Eighteen single substitutions along one edge of a thioesterase binder

The target here is a bacterial acyl-CoA thioesterase, one of the enzymes that split the thioester bond in acyl-CoA molecules; the stretch used may be a single domain of the full protein.

Target sequence: MSDRITEQDILKDMDKYKHTTNAQVKFHEVDSFGVVHNIQYFYFLEWARTKYFEFIGMPLNHRTYTAENPIMTVRHVMDYFNPLYFTDYYDVLTRTKTIGNSSIVMENVIRMNSGKIAIKAEVTLVYMSDTDYRPTRLPDYMRNAIMMVEGDDLEIIESEPK

The binder is a small single-chain protein of 70 residues, and this was the starting design.

Starting binder sequence: MTKKEALRIALDNGLSSYESEDGTIKVFLDFRPDGSIIATVEFWDVAAGMLLREETYNFFDRDDFEDFLN

Both the modelled complexes and the verdicts on binding below were computed, and none of them was measured in a laboratory.

In the starting model, the binder's fourth strand lay alongside a target strand running from Met72 to Tyr80. The two paired in opposite directions, backbone to backbone: binder Leu52 with target Tyr80, Glu54 with Met78, Thr56 with His76 and Asn58 with Val74. Side chains filled in around that pairing. Binder Leu51 rested on target Tyr80, Leu52 touched target Met1 and Arg4, Glu55 lay against Val77, and Tyr57 lay against Arg75. Binder Arg53 formed a salt bridge with target Asp79, although it also sat near the like-charged Arg75. From the neighbouring strand 3, binder Phe43 reached target Met1. Each round below made one substitution in the running best, which at first was this starting design.

The first round tried Leu51Phe, near the start of the binder's strand 4. The annotation for this variant was strongly affinity-reducing, as a prediction. Leucine had rested against target Tyr80, but with phenylalanine the model no longer settled on a placement it could trust, so there are no new contacts to read. The larger, stiffer ring may have been too bulky for this spot, though that is only an inference. The starting design stayed the running best.

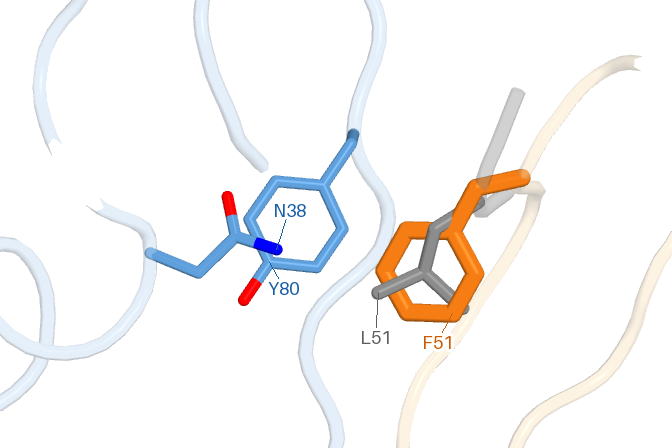
Close-up of Leu51Phe, with the old side chain in gray, the new one in orange and the target's Asn38 and Tyr80 in blue. Here and below, any dashes link polar atoms that lie close in one sampled model; the description keeps to bonds found in a majority of the models.

The next round took Thr56Asp, further along the same strand. Predicted engagement of the target waned. Threonine's backbone had paired with target His76. In the new model the binder had moved, and Asp56 now bonded with target His19, paired through its backbone with Thr20 and Asn22, and made a salt bridge with Lys51. The new negative charge had found a positive partner, but in a different place; giving up the original strand pairing probably cost more than the salt bridge returned. The running best did not change.

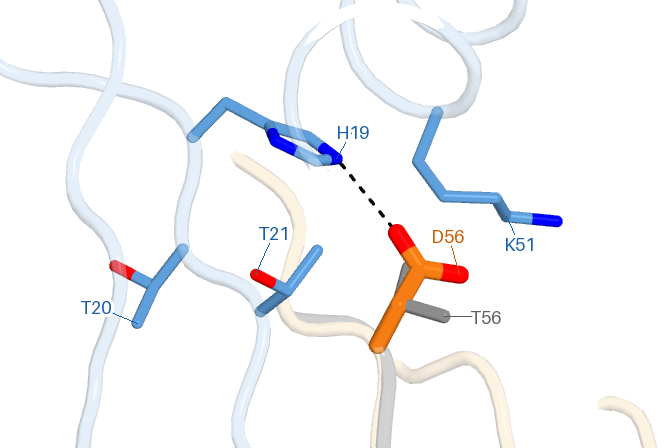
Close-up of Thr56Asp, with the old binder laid onto the new pose and the target's His19, Thr20, Thr21 and Lys51 drawn.

Arg53Val came next, in the middle of the interface strand. In comparison to the running best, the binder was predicted to lose affinity for the target. Arginine had touched target Met1, Val77 and Asp79 and held a salt bridge with Asp79. Valine still touched Met1 and Asp79, and now Arg4, but it has no charge to offer the aspartate. The lost salt bridge is the likeliest reason for the decline. Binder Lys3 also ended up near target Arg75, a pairing of like charges. The substitution was set aside.

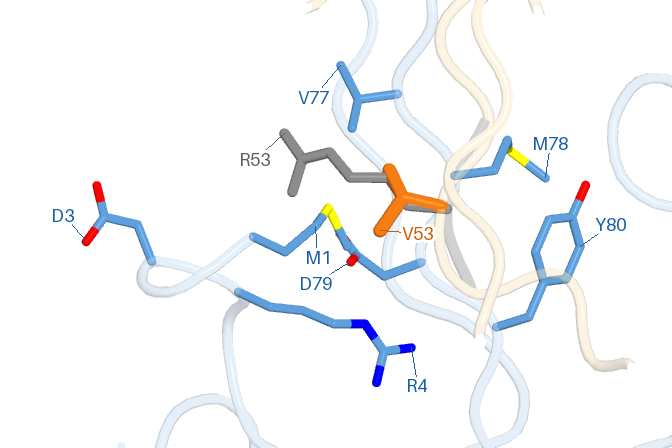
Close-up of Arg53Val, with the target's Met1, Asp3, Arg4, Val77, Met78, Asp79 and Tyr80 drawn.

Glu55Lys followed, reversing the charge at a strand 4 position. The prediction was that it would leave the binder holding the target much less tightly. Glutamate had lain against target Val77; with lysine, no dependable placement emerged. Target Arg75 is close by in the sequence, so a positive charge here may be unwelcome, but without a trustworthy model the contacts cannot confirm it. The starting design was kept.

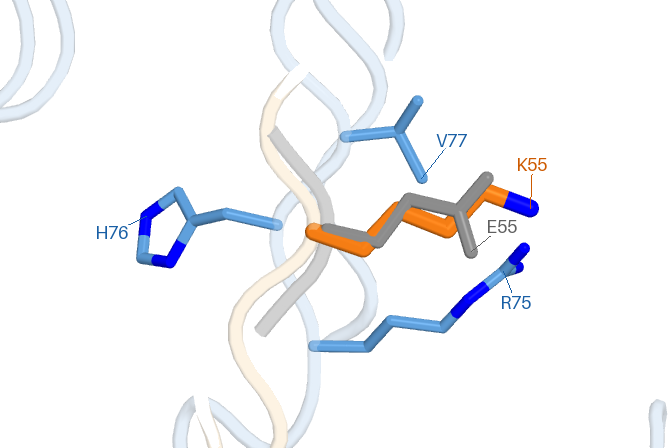
Close-up of Glu55Lys, with the target's Arg75, His76 and Val77 drawn.

Then came Asn58Trp, towards the far end of strand 4. Carrying it, the binder was predicted to be about unchanged in binding relative to the running best. Asparagine had touched target Val74 and paired with it through the backbone. Tryptophan kept both interactions and spread onto target Met72 as well. That extra greasy contact brought no clear predicted benefit, and the contacts do not show why. The running best stood.

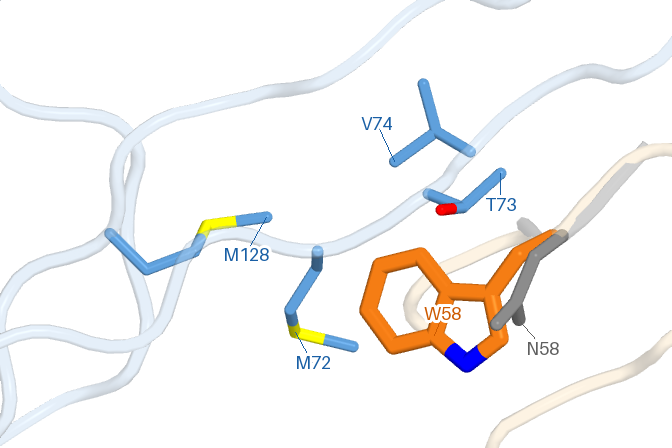
Close-up of Asn58Trp, with the target's Met72, Thr73, Val74 and Met128 drawn.

Position 51 returned with Leu51Glu, which put an acidic side chain where leucine had been. By the computed verdict, the change appeared to be close to neutral. Glutamate still rested on target Tyr80 and added a hydrogen bond to target Asn38, while binder Asn58 lost its contact with Val74. A polar side chain gaining a polar partner may have made up for the loss of leucine's greasy surface. The substitution was not carried forward.

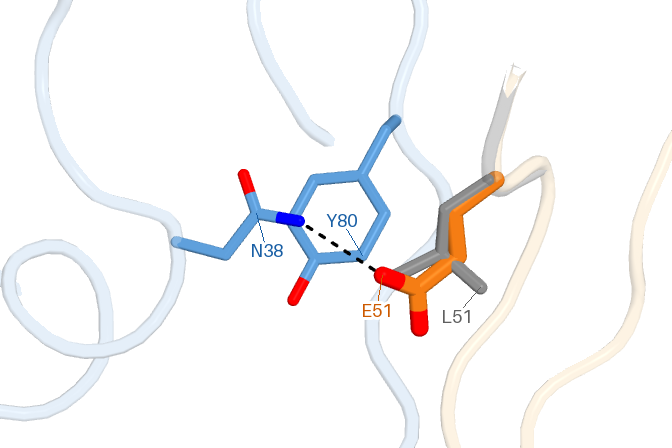
Close-up of Leu51Glu, with the target's Asn38 and Tyr80 drawn.

Phe60Leu moved to the loop after strand 4. The annotation was affinity-neutral, again as a prediction. Phenylalanine had only grazed target Met128 and Tyr133, and leucine made no lasting contact with the target at all. With so little contact to lose, a small effect is unsurprising. The starting design remained in place.

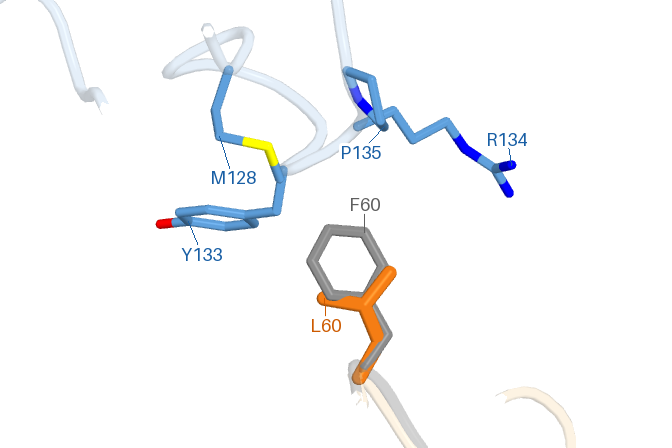
Close-up of Phe60Leu, with the target's Met128, Tyr133, Arg134 and Pro135 drawn.

Leu52Lys tested the strand 4 position beside the target's first residues. Predicted engagement of the target held at about the same level. Leucine had touched target Met1 and Arg4, and its backbone bonded to Arg4 and paired with Tyr80. Lysine kept both backbone interactions and the contact with Arg4 but let go of Met1. Those retained interactions may explain why a positive charge near Arg4 was tolerated. The running best was still the starting design.

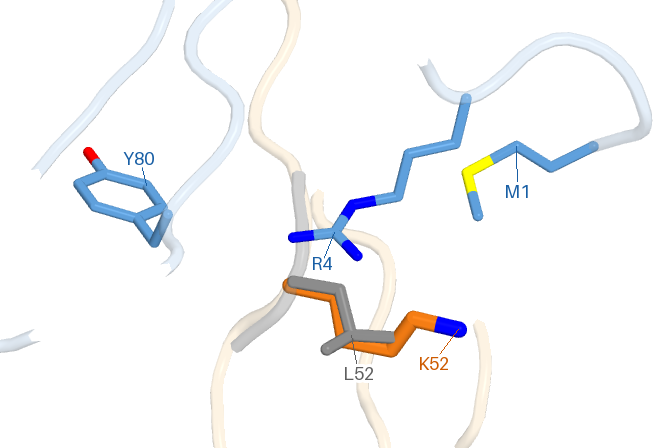
Close-up of Leu52Lys, with the target's Met1, Arg4 and Tyr80 drawn.

Arg53Gly removed the side chain at position 53 altogether. In comparison to the running best, a loss of affinity for the target was predicted. The salt bridge with target Asp79 disappeared, and glycine made only passing contact with Met78, Asp79 and Tyr80. The neighbouring binder Glu54 moved into contact with Met78 and Tyr80, and binder Lys3 came near the like-charged Arg75. As with valine, the missing charge partner for Asp79 is the simplest explanation. The substitution was dropped.

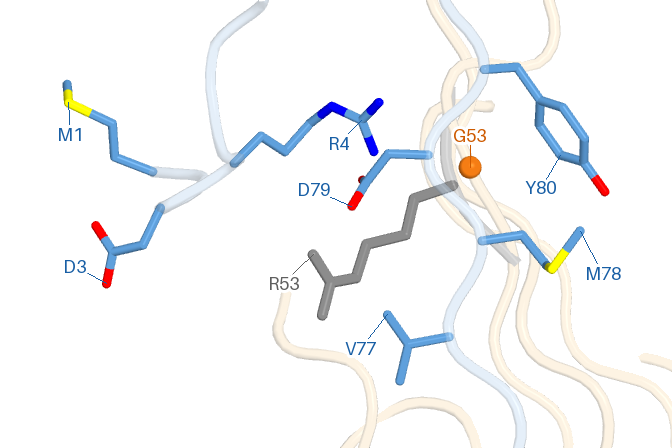
Close-up of Arg53Gly, with the target's Met1, Asp3, Arg4, Val77, Met78, Asp79 and Tyr80 drawn.

Glu54Thr exchanged a charged side chain for a smaller, uncharged one, one step along the strand. It was predicted to leave the binder holding the target more tightly. Glutamate's recorded role had been its backbone pairing with target Met78. Threonine kept that pairing, rested against target Tyr80 and formed a hydrogen bond with it. A short side chain with both a hydroxyl and a methyl group can plausibly serve both purposes. Glu54Thr was carried forward, and the design containing it became the running best.

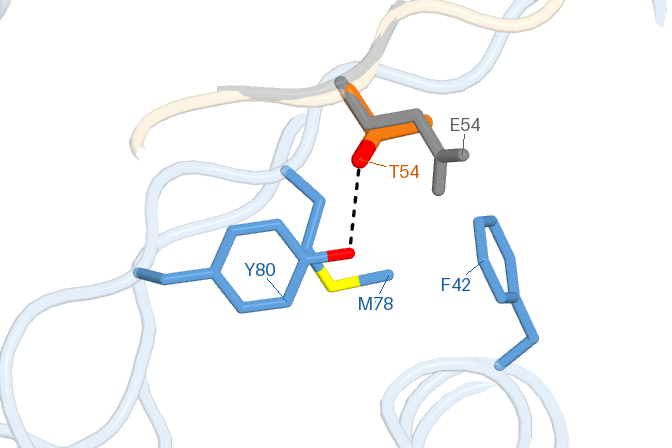
Close-up of Glu54Thr, with the target's Phe42, Met78 and Tyr80 drawn.

On that new background, Leu52Asp placed a negative charge near target Arg4. Relative to the running best, the binder was predicted to be severely impaired in binding. Leucine had been touching Arg4, bonding to it through the backbone and pairing with Tyr80, but the aspartate version gave no placement worth trusting. Opposite charges might have been expected to attract here, and the contacts do not explain why the change fared so badly. The Glu54Thr design was retained.

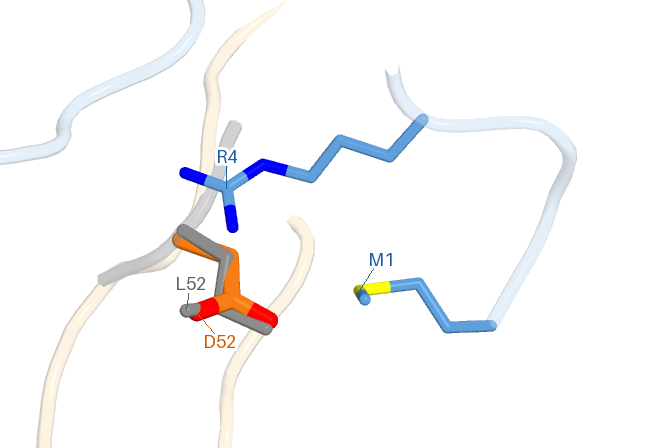
Close-up of Leu52Asp, with the variant laid onto the earlier design's pose and the target's Met1 and Arg4 drawn.

Asn58Gln lengthened the side chain at position 58 while keeping its chemistry. The prediction was that it would be about neutral. In the running best, asparagine touched target Met72 and Val74. Glutamine kept Met72 and the backbone pairing with Val74 but lost the side-chain contact with Val74, while binder Phe60 gained a contact with Met72. Gains and losses of that size may simply have balanced. The running best was unchanged.

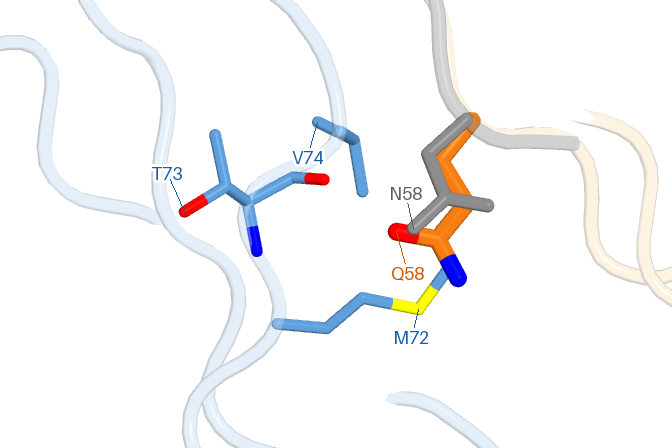
Close-up of Asn58Gln, with the target's Met72, Thr73 and Val74 drawn.

Leu52Tyr brought an aromatic ring to position 52. The annotation, as a prediction, was affinity-enhancing. Tyrosine stayed against target Arg4 and kept the backbone pairing with Tyr80, though the backbone bond to Arg4 was lost. Meanwhile binder Asp45, on strand 3, formed a salt bridge with Arg4. An aromatic ring can sit favourably against a positively charged side chain, and together with the new salt bridge that may account for the gain. Leu52Tyr was carried forward alongside Glu54Thr.

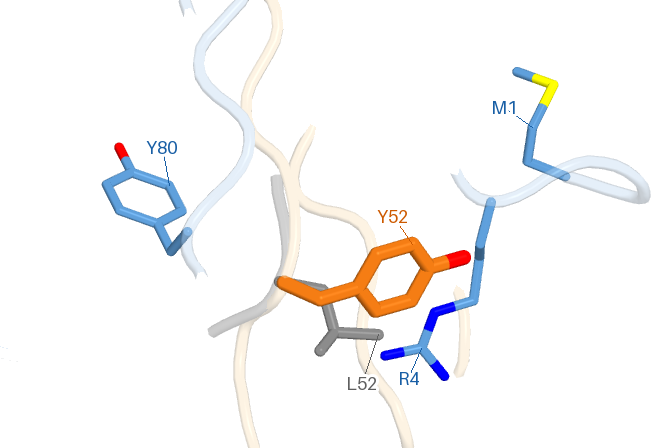
Close-up of Leu52Tyr, with the target's Met1, Arg4 and Tyr80 drawn.

Tyr52Arg then replaced that ring with a positive charge. Predicted engagement of the target waned. The backbone pairing with target Tyr80 survived, but the side chain no longer touched Arg4, and binder Asp45 lost its salt bridge there. Repulsion between two arginines is a reasonable suspicion. Tyrosine stayed at position 52 in the running best.

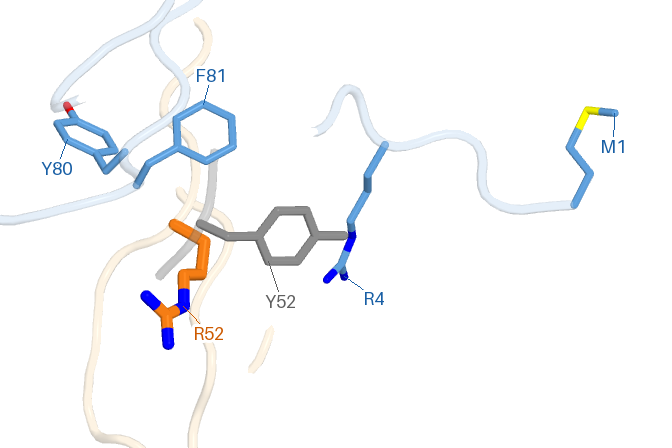
Close-up of Tyr52Arg, with the target's Met1, Arg4, Tyr80 and Phe81 drawn.

Leu51Gln revisited position 51 with an uncharged polar side chain. In comparison to the running best, about the same affinity for the target was predicted. Glutamine stayed against target Tyr80 and gained a hydrogen bond to Asn38, much as glutamate had done. Once more, the new polar bond may have offset the loss of greasy surface without adding to the total. Leucine was kept.

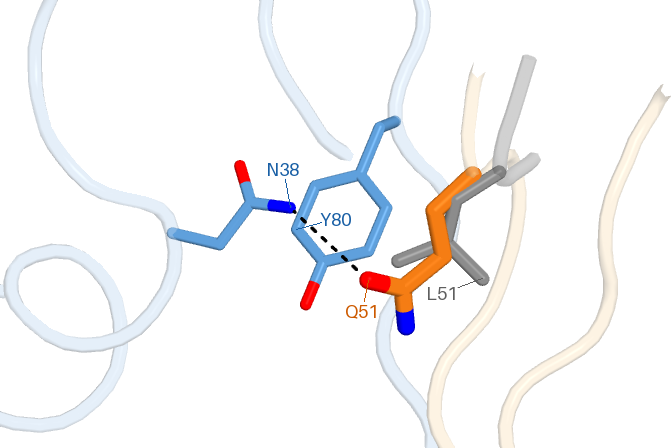
Close-up of Leu51Gln, with the target's Asn38 and Tyr80 drawn.

Tyr52Ala cut the ring at position 52 down to a methyl group. It was predicted to leave the binder holding the target less tightly. Alanine kept the backbone pairing with target Tyr80 and recovered the backbone bond to Arg4, but its side chain did not rest on Arg4, and binder Asp45 again lost its salt bridge. Alanine brings no repelling charge, so losing the ring's contact and the salt bridge seems enough to explain the drop. The running best kept Tyr52.

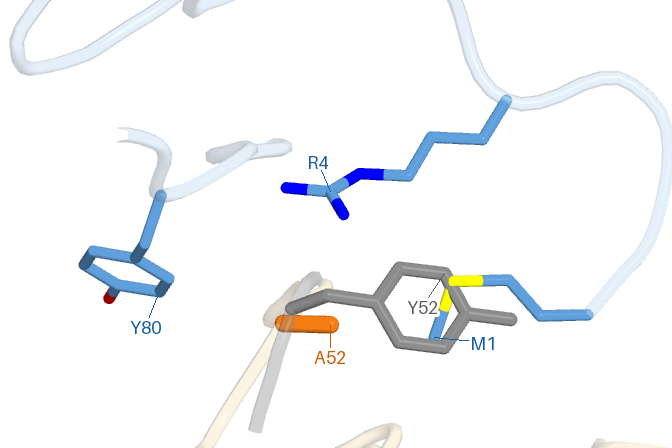
Close-up of Tyr52Ala, with the target's Met1, Arg4 and Tyr80 drawn.

Lys3Arg turned to the binder's first helix, swapping one positive side chain for another. Relative to the running best, the binder was predicted to be about unchanged in binding. Neither lysine nor arginine held a lasting contact with the target, and the charge was the same, so little was at stake. The substitution was not adopted.

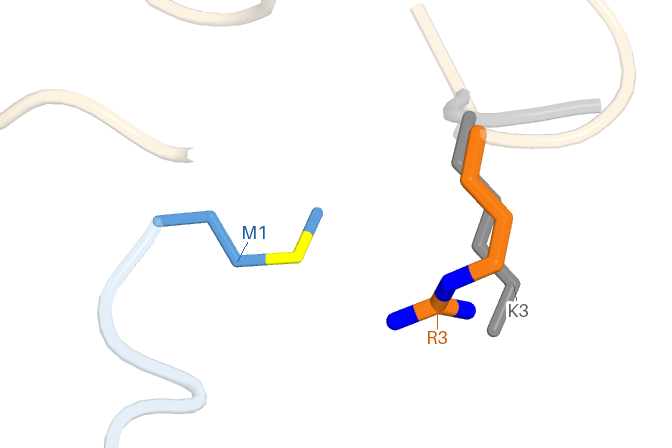
Close-up of Lys3Arg, with the target's Met1 drawn.

Thr56Ile went back to the middle of strand 4. By the computed verdict, it appeared to boost binding. Threonine had contributed its backbone pairing with target His76; isoleucine kept that pairing and also laid its side chain against the histidine. The larger greasy surface probably accounts for the improvement. Thr56Ile was carried forward, joining Glu54Thr and Leu52Tyr.

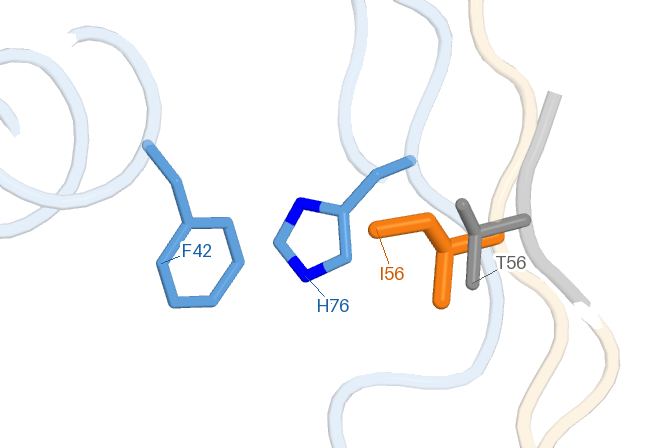
Close-up of Thr56Ile, with the target's Phe42 and His76 drawn.

That design, Leu52Tyr + Glu54Thr + Thr56Ile, finished as the overall best, with binding predicted to be far stronger than the starting design's.

Final binder sequence: MTKKEALRIALDNGLSSYESEDGTIKVFLDFRPDGSIIATVEFWDVAAGMLYRTEIYNFFDRDDFEDFLN

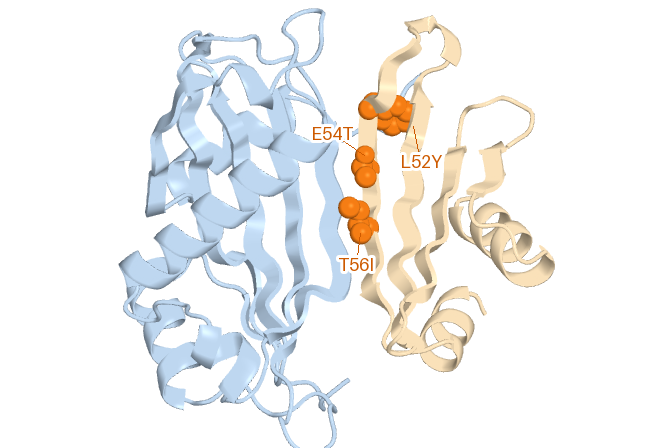
The whole final complex, with the target in pale blue, the binder in pale orange and the side chains that differ from the start as orange spheres.

What this target wants, as far as the predictions go, is a binder strand that pairs cleanly with its Met72 to Tyr80 strand and carries side chains suited to each neighbour. At position 52, beside target Arg4, they favor tyrosine: leucine was weaker, and arginine and alanine both fell short of it. Lysine merely matched leucine, and aspartate did badly for reasons the contacts leave open. Tyrosine's advantage cannot be separated from the Asp45 salt bridge that came and went with it.

At position 53, the predictions favor keeping arginine opposite target Asp79, since both uncharged replacements lost ground. At 54, they favor a small side chain such as threonine that can both touch and hydrogen-bond with target Tyr80. At 56, they favor a greasy side chain such as isoleucine against target His76, and they advise against aspartate, which went with a shift of the whole binder.

Position 55 should not be given a lysine, though only that one replacement was tried. Position 51 accepted leucine, glutamate or glutamine about equally, but not phenylalanine. Position 58 was just as relaxed about asparagine, glutamine or tryptophan, so extra bulk there is not a dependable route to improvement. Phe60 and Lys3 mattered little in the changes tested. Tyr57, which lies against target Arg75, was never varied, so its importance remains an open question.